Nanobody design against an Archaeoglobaceae PIN-domain protein

Target, a putative nucleic acid-binding protein containing a PIN domain: MSRVLIDSSLLIEYFKGNPKAVEIFENLKTSPVALLINPIVFSEVSYLFLRYSTKKSRFDFTPEVVKSSKIETLFVLLNSFGILDLTKEIVILAENIMVKYGLLPNDALILATCKFYGIKYLISLDGDFKEPCVKEGIELIESAEKLKLIE

Starting nanobody, numbered sequentially along the chain: EVQLLESGGGLVQAGDSLRLSCAASGRTFSINVMGWFRQAPGKEREFVAAINLFGGTAYYADSVKGRFTISRDNAKNTVYLQMNSLKPEDTAIYYCAARDVLPAGKVRSRGGYNYWGQGTQVTVSS

A model of the two together, with the target as the first chain:
Amino acid sequence: MSRVLIDSSLLIEYFKGNPKAVEIFENLKTSPVALLINPIVFSEVSYLFLRYSTKKSRFDFTPEVVKSSKIETLFVLLNSFGILDLTKEIVILAENIMVKYGLLPNDALILATCKFYGIKYLISLDGDFKEPCVKEGIELIESAEKLKLIE
Amino acid sequence: EVQLLESGGGLVQAGDSLRLSCAASGRTFSINVMGWFRQAPGKEREFVAAINLFGGTAYYADSVKGRFTISRDNAKNTVYLQMNSLKPEDTAIYYCAARDVLPAGKVRSRGGYNYWGQGTQVTVSS
């Protein structure tokens, strides 16, 4: 079973109802693939969910706002994925990725996770991954049509 | 488990307006889309409208675009279908539906929905 890492950009756009993200995710359910995230994706998508569901900024995130945000809806989805651990080796890989491609830290940690675990497929709507994925031999899946590339 | 309760159906004349409501209860945190299907006598259940509860994206069947508006009140776990300029061909049982965050199918397809209400009758006389 092929393993794919899912970036926060796909997940948040899915919740927003973006037709492109919805199409990708609906086709993933019929594909024989293991769907994975890491703690960086969890953190990013949780923050974005809070922002969009509450229409507040981080300065307004009181415990009461978080508790009322209905974030459990996001956790229902995330708990359907496997979660890959971050390691010190992944941090070292991310440092090199940042120097080499100029990726921001969270994106570098996501790509480094793919490299460390030997995951060949990253699903993301973030164009910043295009060149780094090509150079690192990782297939960036940004459309439902590209799901055919998963072996 | 999610339960859906429709209200607001009734008998109206062509050209009138009607507003349907659907309240969700139970594990409502598990759903991210709610919508409406309808079934006229002798016909298959067809998609009418749906709304993404998180982002508010609305979907409409071509036959109702411009006349029907779907909206949500997340605090009440309720969606509304405002039906304007009603026609006799809108006569049907209207079913509320909800789908899990884990997608089962397409948003416009009955197979994409996990939970169903019992339906409310809308009758439009000429």

None of these binders was made or assayed, so every structure and binding effect here is a prediction.

1. With F54W/L102F applied, predicted binding was reduced. In the starting binder, CDR2 residue F54 lay among target I12, F15, K16, F49, Y52 and S53, and CDR3 residue L102 rested on target L77. Both swaps added bulk, possibly too much, but the variant could not be placed reliably.

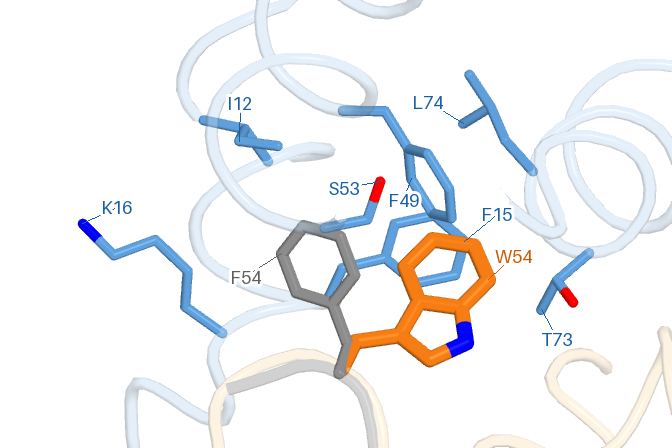
F54W overlaid on the earlier pose near target I12, F15 and F49, with the old side chain gray, the new one orange and target residues blue. Here and below, any dashes link polar atoms that lie close in one sampled model; the description keeps to bonds found in a majority of the models.

2. N52G/F54L seemed, in the model, to enhance affinity greatly. Glycine gave up the hydrogen bond from binder N52 to the target F15 backbone, but L54 made its own backbone bond there and kept most of the phenylalanine's contacts. Binder L53 also reached target F15, F49 and T73. Smaller side chains may have let CDR2 settle against this largely aromatic patch. This became the parent sequence.

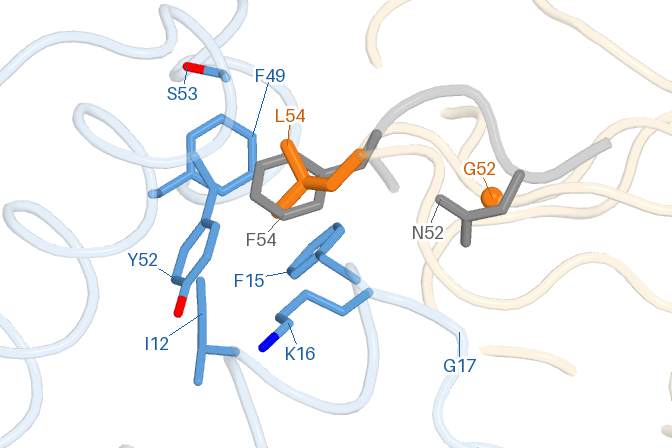
F54L and N52G beside target F15, K16, F49 and Y52.

3. Against the parent sequence, G55I/L102E lost on predicted affinity. Binder I55 reached target F15, K16, F49, Y52 and S53, while E102 traded leucine's contacts with target F25 and L77 for V76. The pose shifted, and binder F29 lost its hold on target T73 and V76. Placing a charge against a nonpolar surface was one plausible cost.

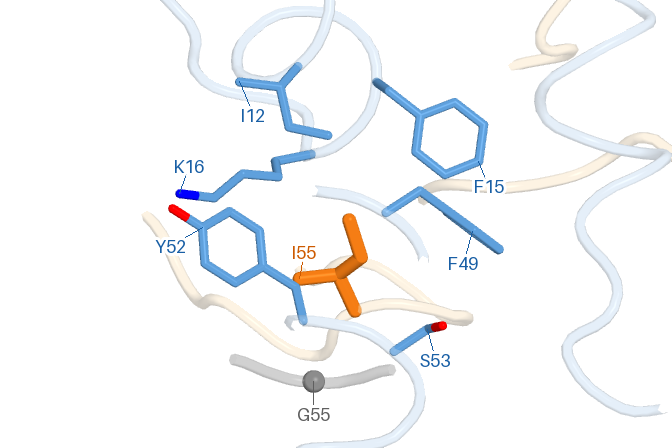
G55I near target F15, K16 and Y52, with the old binder overlaid on the new pose.

4. For I31T/R99L/V107I, the computed verdict was strongly destabilizing for binding. In the parent, CDR1 residue I31 grazed target T73, R99 formed a salt bridge with target E26, and V107 touched target V22 and bonded to E26 through backbone. Leucine could not keep the salt bridge, but without a dependable pose no single swap could be blamed.

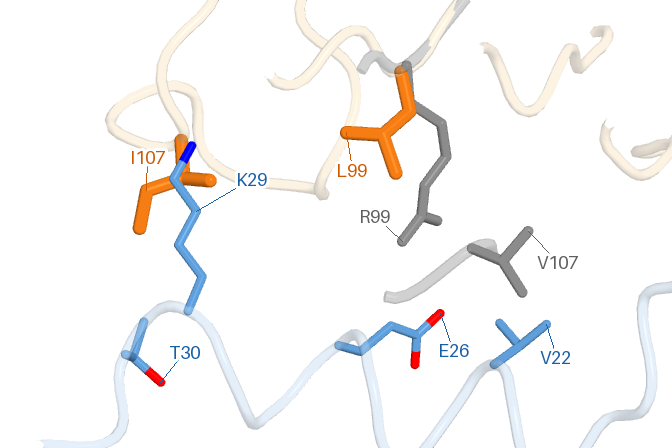
V107I and R99L overlaid on the earlier pose near target V22, E26 and K29.

5. With L54F/P103Q in place, the target was predicted to be engaged far worse than by the parent sequence. The swaps returned a ring to the target's F15/F49/Y52 patch and removed a rigid CDR3 proline lying against target Y14, F25 and E26. Either might have disturbed its loop; the variant's placement was uncertain.

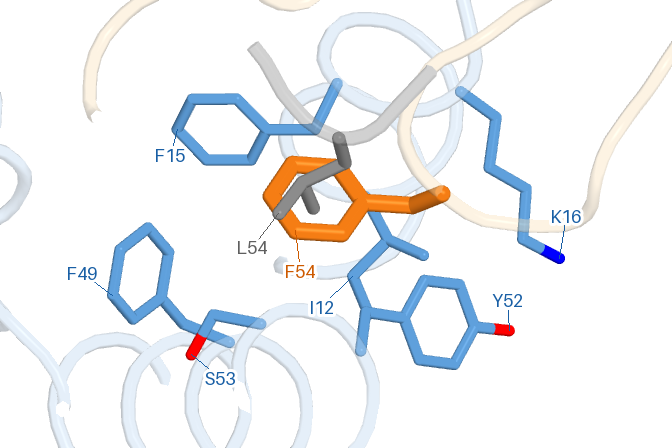
L54F among target F15, K16, F49 and Y52.

6. With F29Y/G52F/G55I applied, modelled binding was enhanced. Binder Y29 kept the contacts with target T73 and V76 and added E72. Binder F52 covered target K16, G17 and V22, and I55 met target K16 and Y52, where the glycines had offered little. Binder T57 regained a hydrogen bond to the target K16 backbone, although L53 lost its contacts. The added surface probably helped, and all three swaps entered the parent sequence.

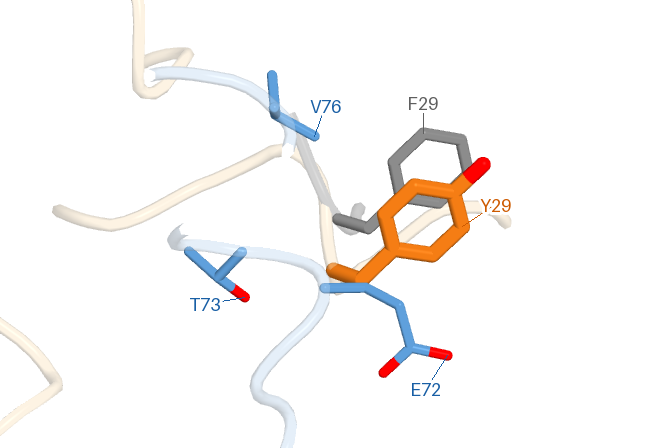
F29Y beside target E72, T73 and V76.

7. F52L/V107E seemed to diminish predicted affinity sharply, and no trustworthy pose emerged. The binder lost the ring covering target K16, G17 and V22. It also gained an acid at a position that had bonded through backbone to target E26, so like charges may have repelled.

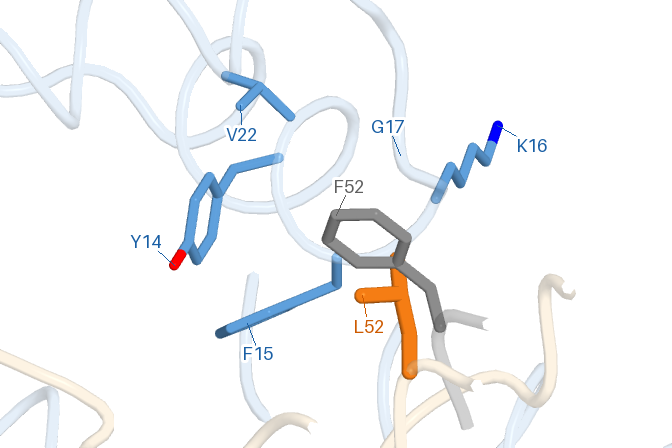
F52L near target K16, G17 and V22.

8. Against the parent sequence, F52L/R99M lost heavily on computed affinity. The same ring was removed, this time together with the charge that paired with target E26. The binder again had no reliable placement. The shared F52L swap was a suspect, though it had not been tried alone.

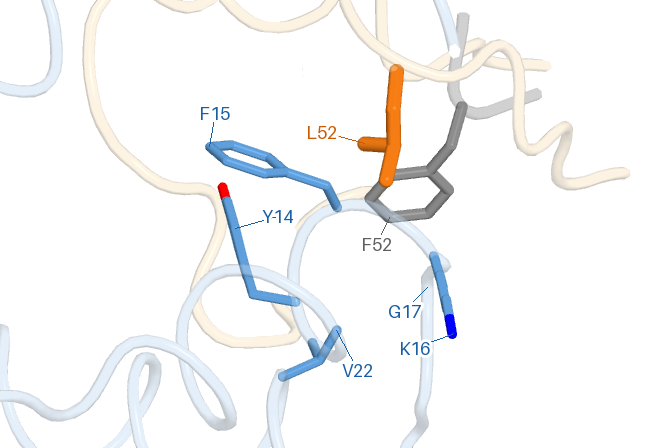
F52L beside target Y14, F15, G17 and V22.

9. The predicted verdict on L54V/I55W was destabilizing for binding. Binder V54 still touched target F49 and S53 but lost F15 and Y52, suggesting that valine was too short to span the patch. Binder W55, despite its size, reached only the same target residues as isoleucine, K16 and Y52.

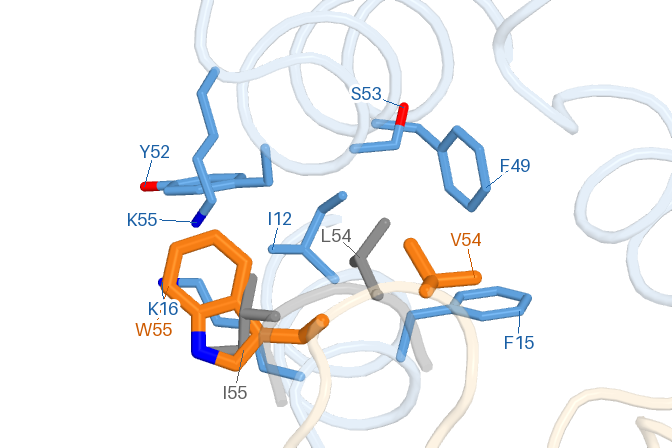
L54V and I55W near target F15, K16, F49 and Y52.

10. With I31S/I55W in place, modelled engagement of the target was worse than the parent's. Binder S31 only brushed target T73, as isoleucine had, and W55 again met target K16 and Y52. Binder V101 even gained target V76, so the contacts did not explain the decline.

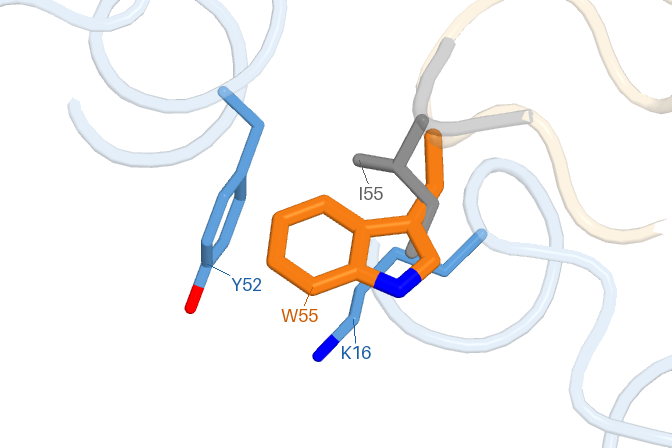
I55W beside target K16 and Y52.

11. With N32L/I55G applied, binding was predicted to be reduced. In CDR1, L32 added target Y14 to the existing F15 contact, but G55 left target K16 and Y52 almost uncovered, and binder L102 lost target S80. The missing isoleucine may have outweighed the new leucine.

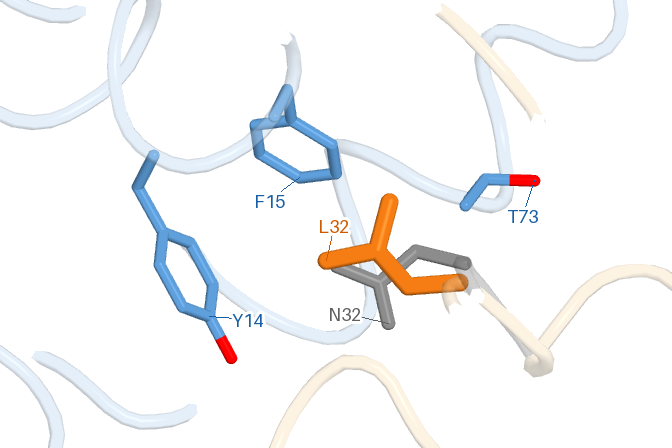
N32L near target Y14, F15 and T73.

12. R99K/P103Y seemed to enhance computed affinity. This came despite lost contacts: binder K99 only grazed target Y14, with no salt bridge to E26, and Y103 gave up proline's packing against target Y14, F25 and E26. Instead, binder Y103 and V101 both made backbone hydrogen bonds to target K29, and binder N32 bonded to target Y14. Replacing proline may have freed CDR3 to rearrange. Both swaps joined the parent sequence.

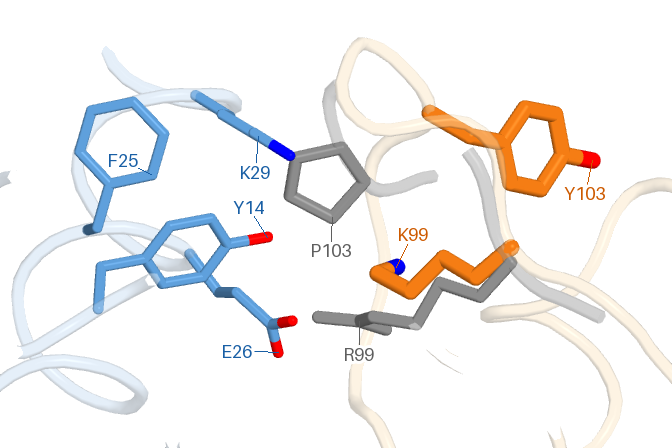
P103Y and R99K near target Y14, F25, E26 and K29.

13. Against the parent sequence, I31D/L102E lost badly on predicted affinity. Acids replaced binder I31, at the edge of target T73, and L102, which lay on target V76 and L77. Burying a carboxylate against such hydrophobic residues is usually costly, though the pose was too uncertain to confirm that here.

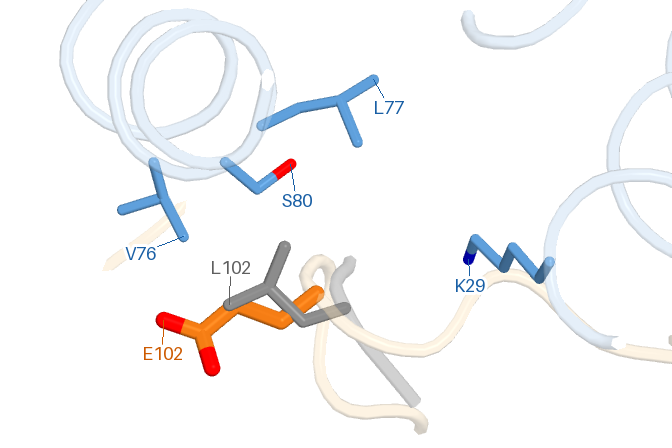
L102E overlaid on the earlier pose near target V76, L77 and S80.

14. For Y59I/L102P/Y103G, the modelled verdict was strongly destabilizing for binding. Binder I59 lacked the hydroxyl for tyrosine's bond to the target G17 backbone. P102 kept target L77 and touched K29 but lost V76, while G103 and V101 no longer bonded to target K29. Proline beside glycine may have reshaped CDR3.

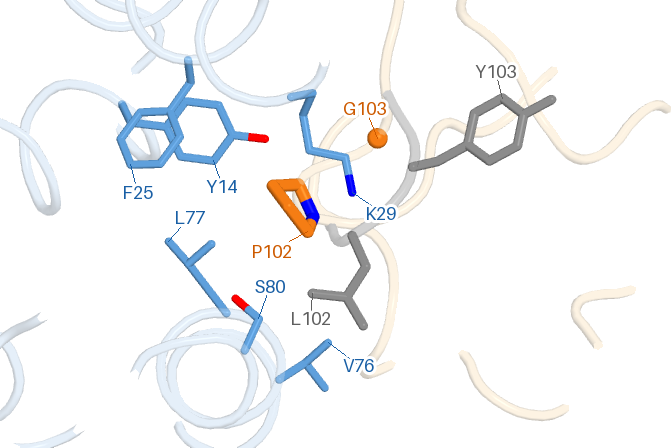
L102P and Y103G near target K29, V76 and L77.

15. With Y29L/L54G/L102P in place, predicted engagement was far worse than the parent's, with no credible pose. Three packing sites changed at once: binder Y29 on target E72 and V76, L54 on the target's aromatic patch, and L102 on target V76 and L77. Too little hydrophobic contact may have remained.

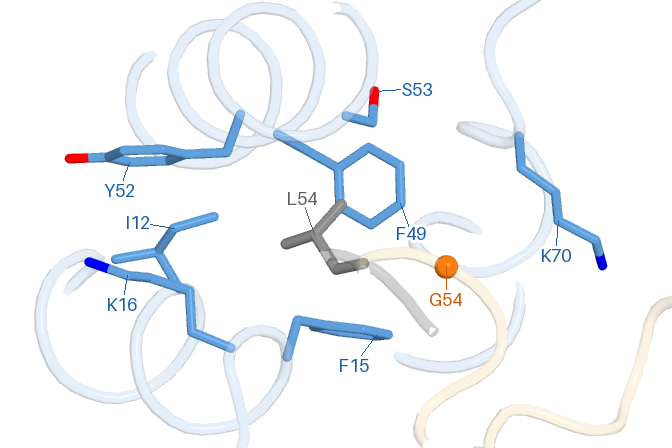
L54G beside target F15, F49, Y52 and S53.

16. With K99R/L102S applied, computed binding was reduced. Binder R99 restored the salt bridge to target E26, and S102 made a backbone hydrogen bond to target K29. These polar gains apparently did not repay the loss of leucine's packing against target V76 and L77.

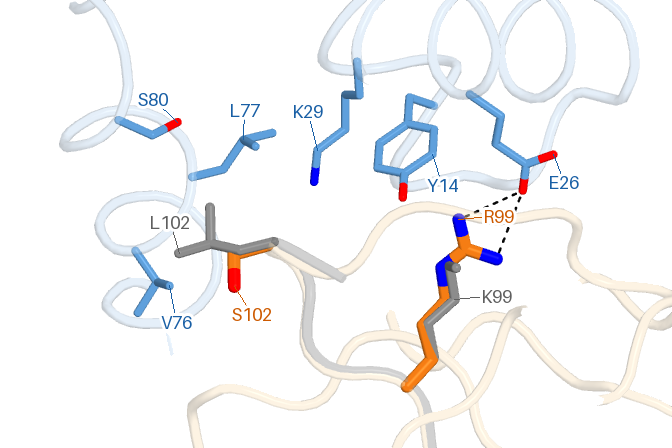
L102S and K99R near target E26, K29, V76 and L77.

17. S30A/F52L seemed to diminish predicted affinity greatly. Binder S30 had only skimmed target T73, whereas F52 had covered target G17 and V22; neither replacement held a stable contact. The pose moved, and the hydrogen bonds from binder N32 to target Y14 and from T57 to target K16 disappeared. A third steep decline involving F52L suggested that the ring mattered, although it was never swapped alone.

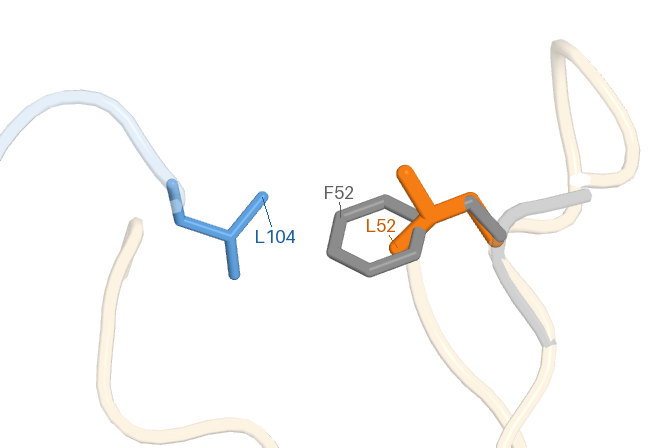
F52L with target L104 drawn and the old binder overlaid on the new pose.

The best design overall was variant 12, which carried F29Y/N52F/F54L/G55I/R99K/P103Y relative to the start. Its predicted binding was far better than the starting nanobody's, and its interface was modelled with confidence.

Final sequence: EVQLLESGGGLVQAGDSLRLSCAASGRTYSINVMGWFRQAPGKEREFVAAIFLLIGTAYYADSVKGRFTISRDNAKNTVYLQMNSLKPEDTAIYYCAAKDVLYAGKVRSRGGYNYWGQGTQVTVSS

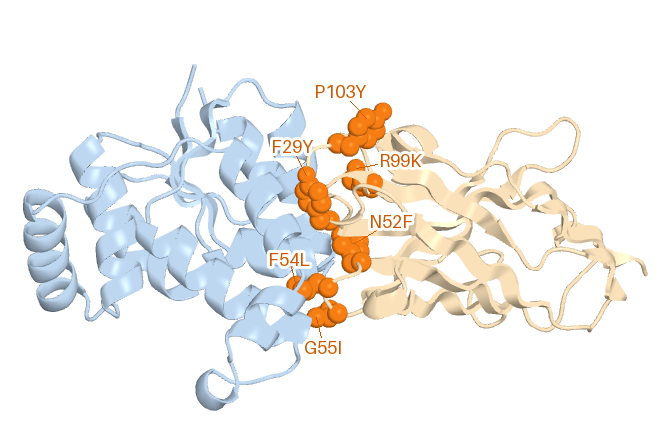
The whole final complex, with the target pale blue, the binder pale orange and side chains that differ from the start as orange spheres.

The predictions favored well-sized hydrophobic side chains in CDR2: phenylalanine at binder position 52 over target G17 and V22, leucine at 54 on target F15, F49, Y52 and S53, and isoleucine at 55 against target K16 and Y52. The target's E72–L77 stretch was covered by an aromatic residue at binder 29 and by aliphatic V101 and L102. Around these, the favored design placed hydrogen bonds from binder N32 to target Y14, T57 and Y59 to the target K16–G17 backbone, framework N74 and N77 to target K70, V101 and Y103 to target K29, and V107 to target E26. A salt bridge from binder 99 to target E26 was dispensable, although both variants with an uncharged residue there fared poorly.

Every variant combined swaps, so preferences at single positions remain inferences. With that caution, the predictions argued against leucine in place of binder F52, much larger or smaller residues at 54 and 55, and charged, polar, aromatic or proline replacements for L102.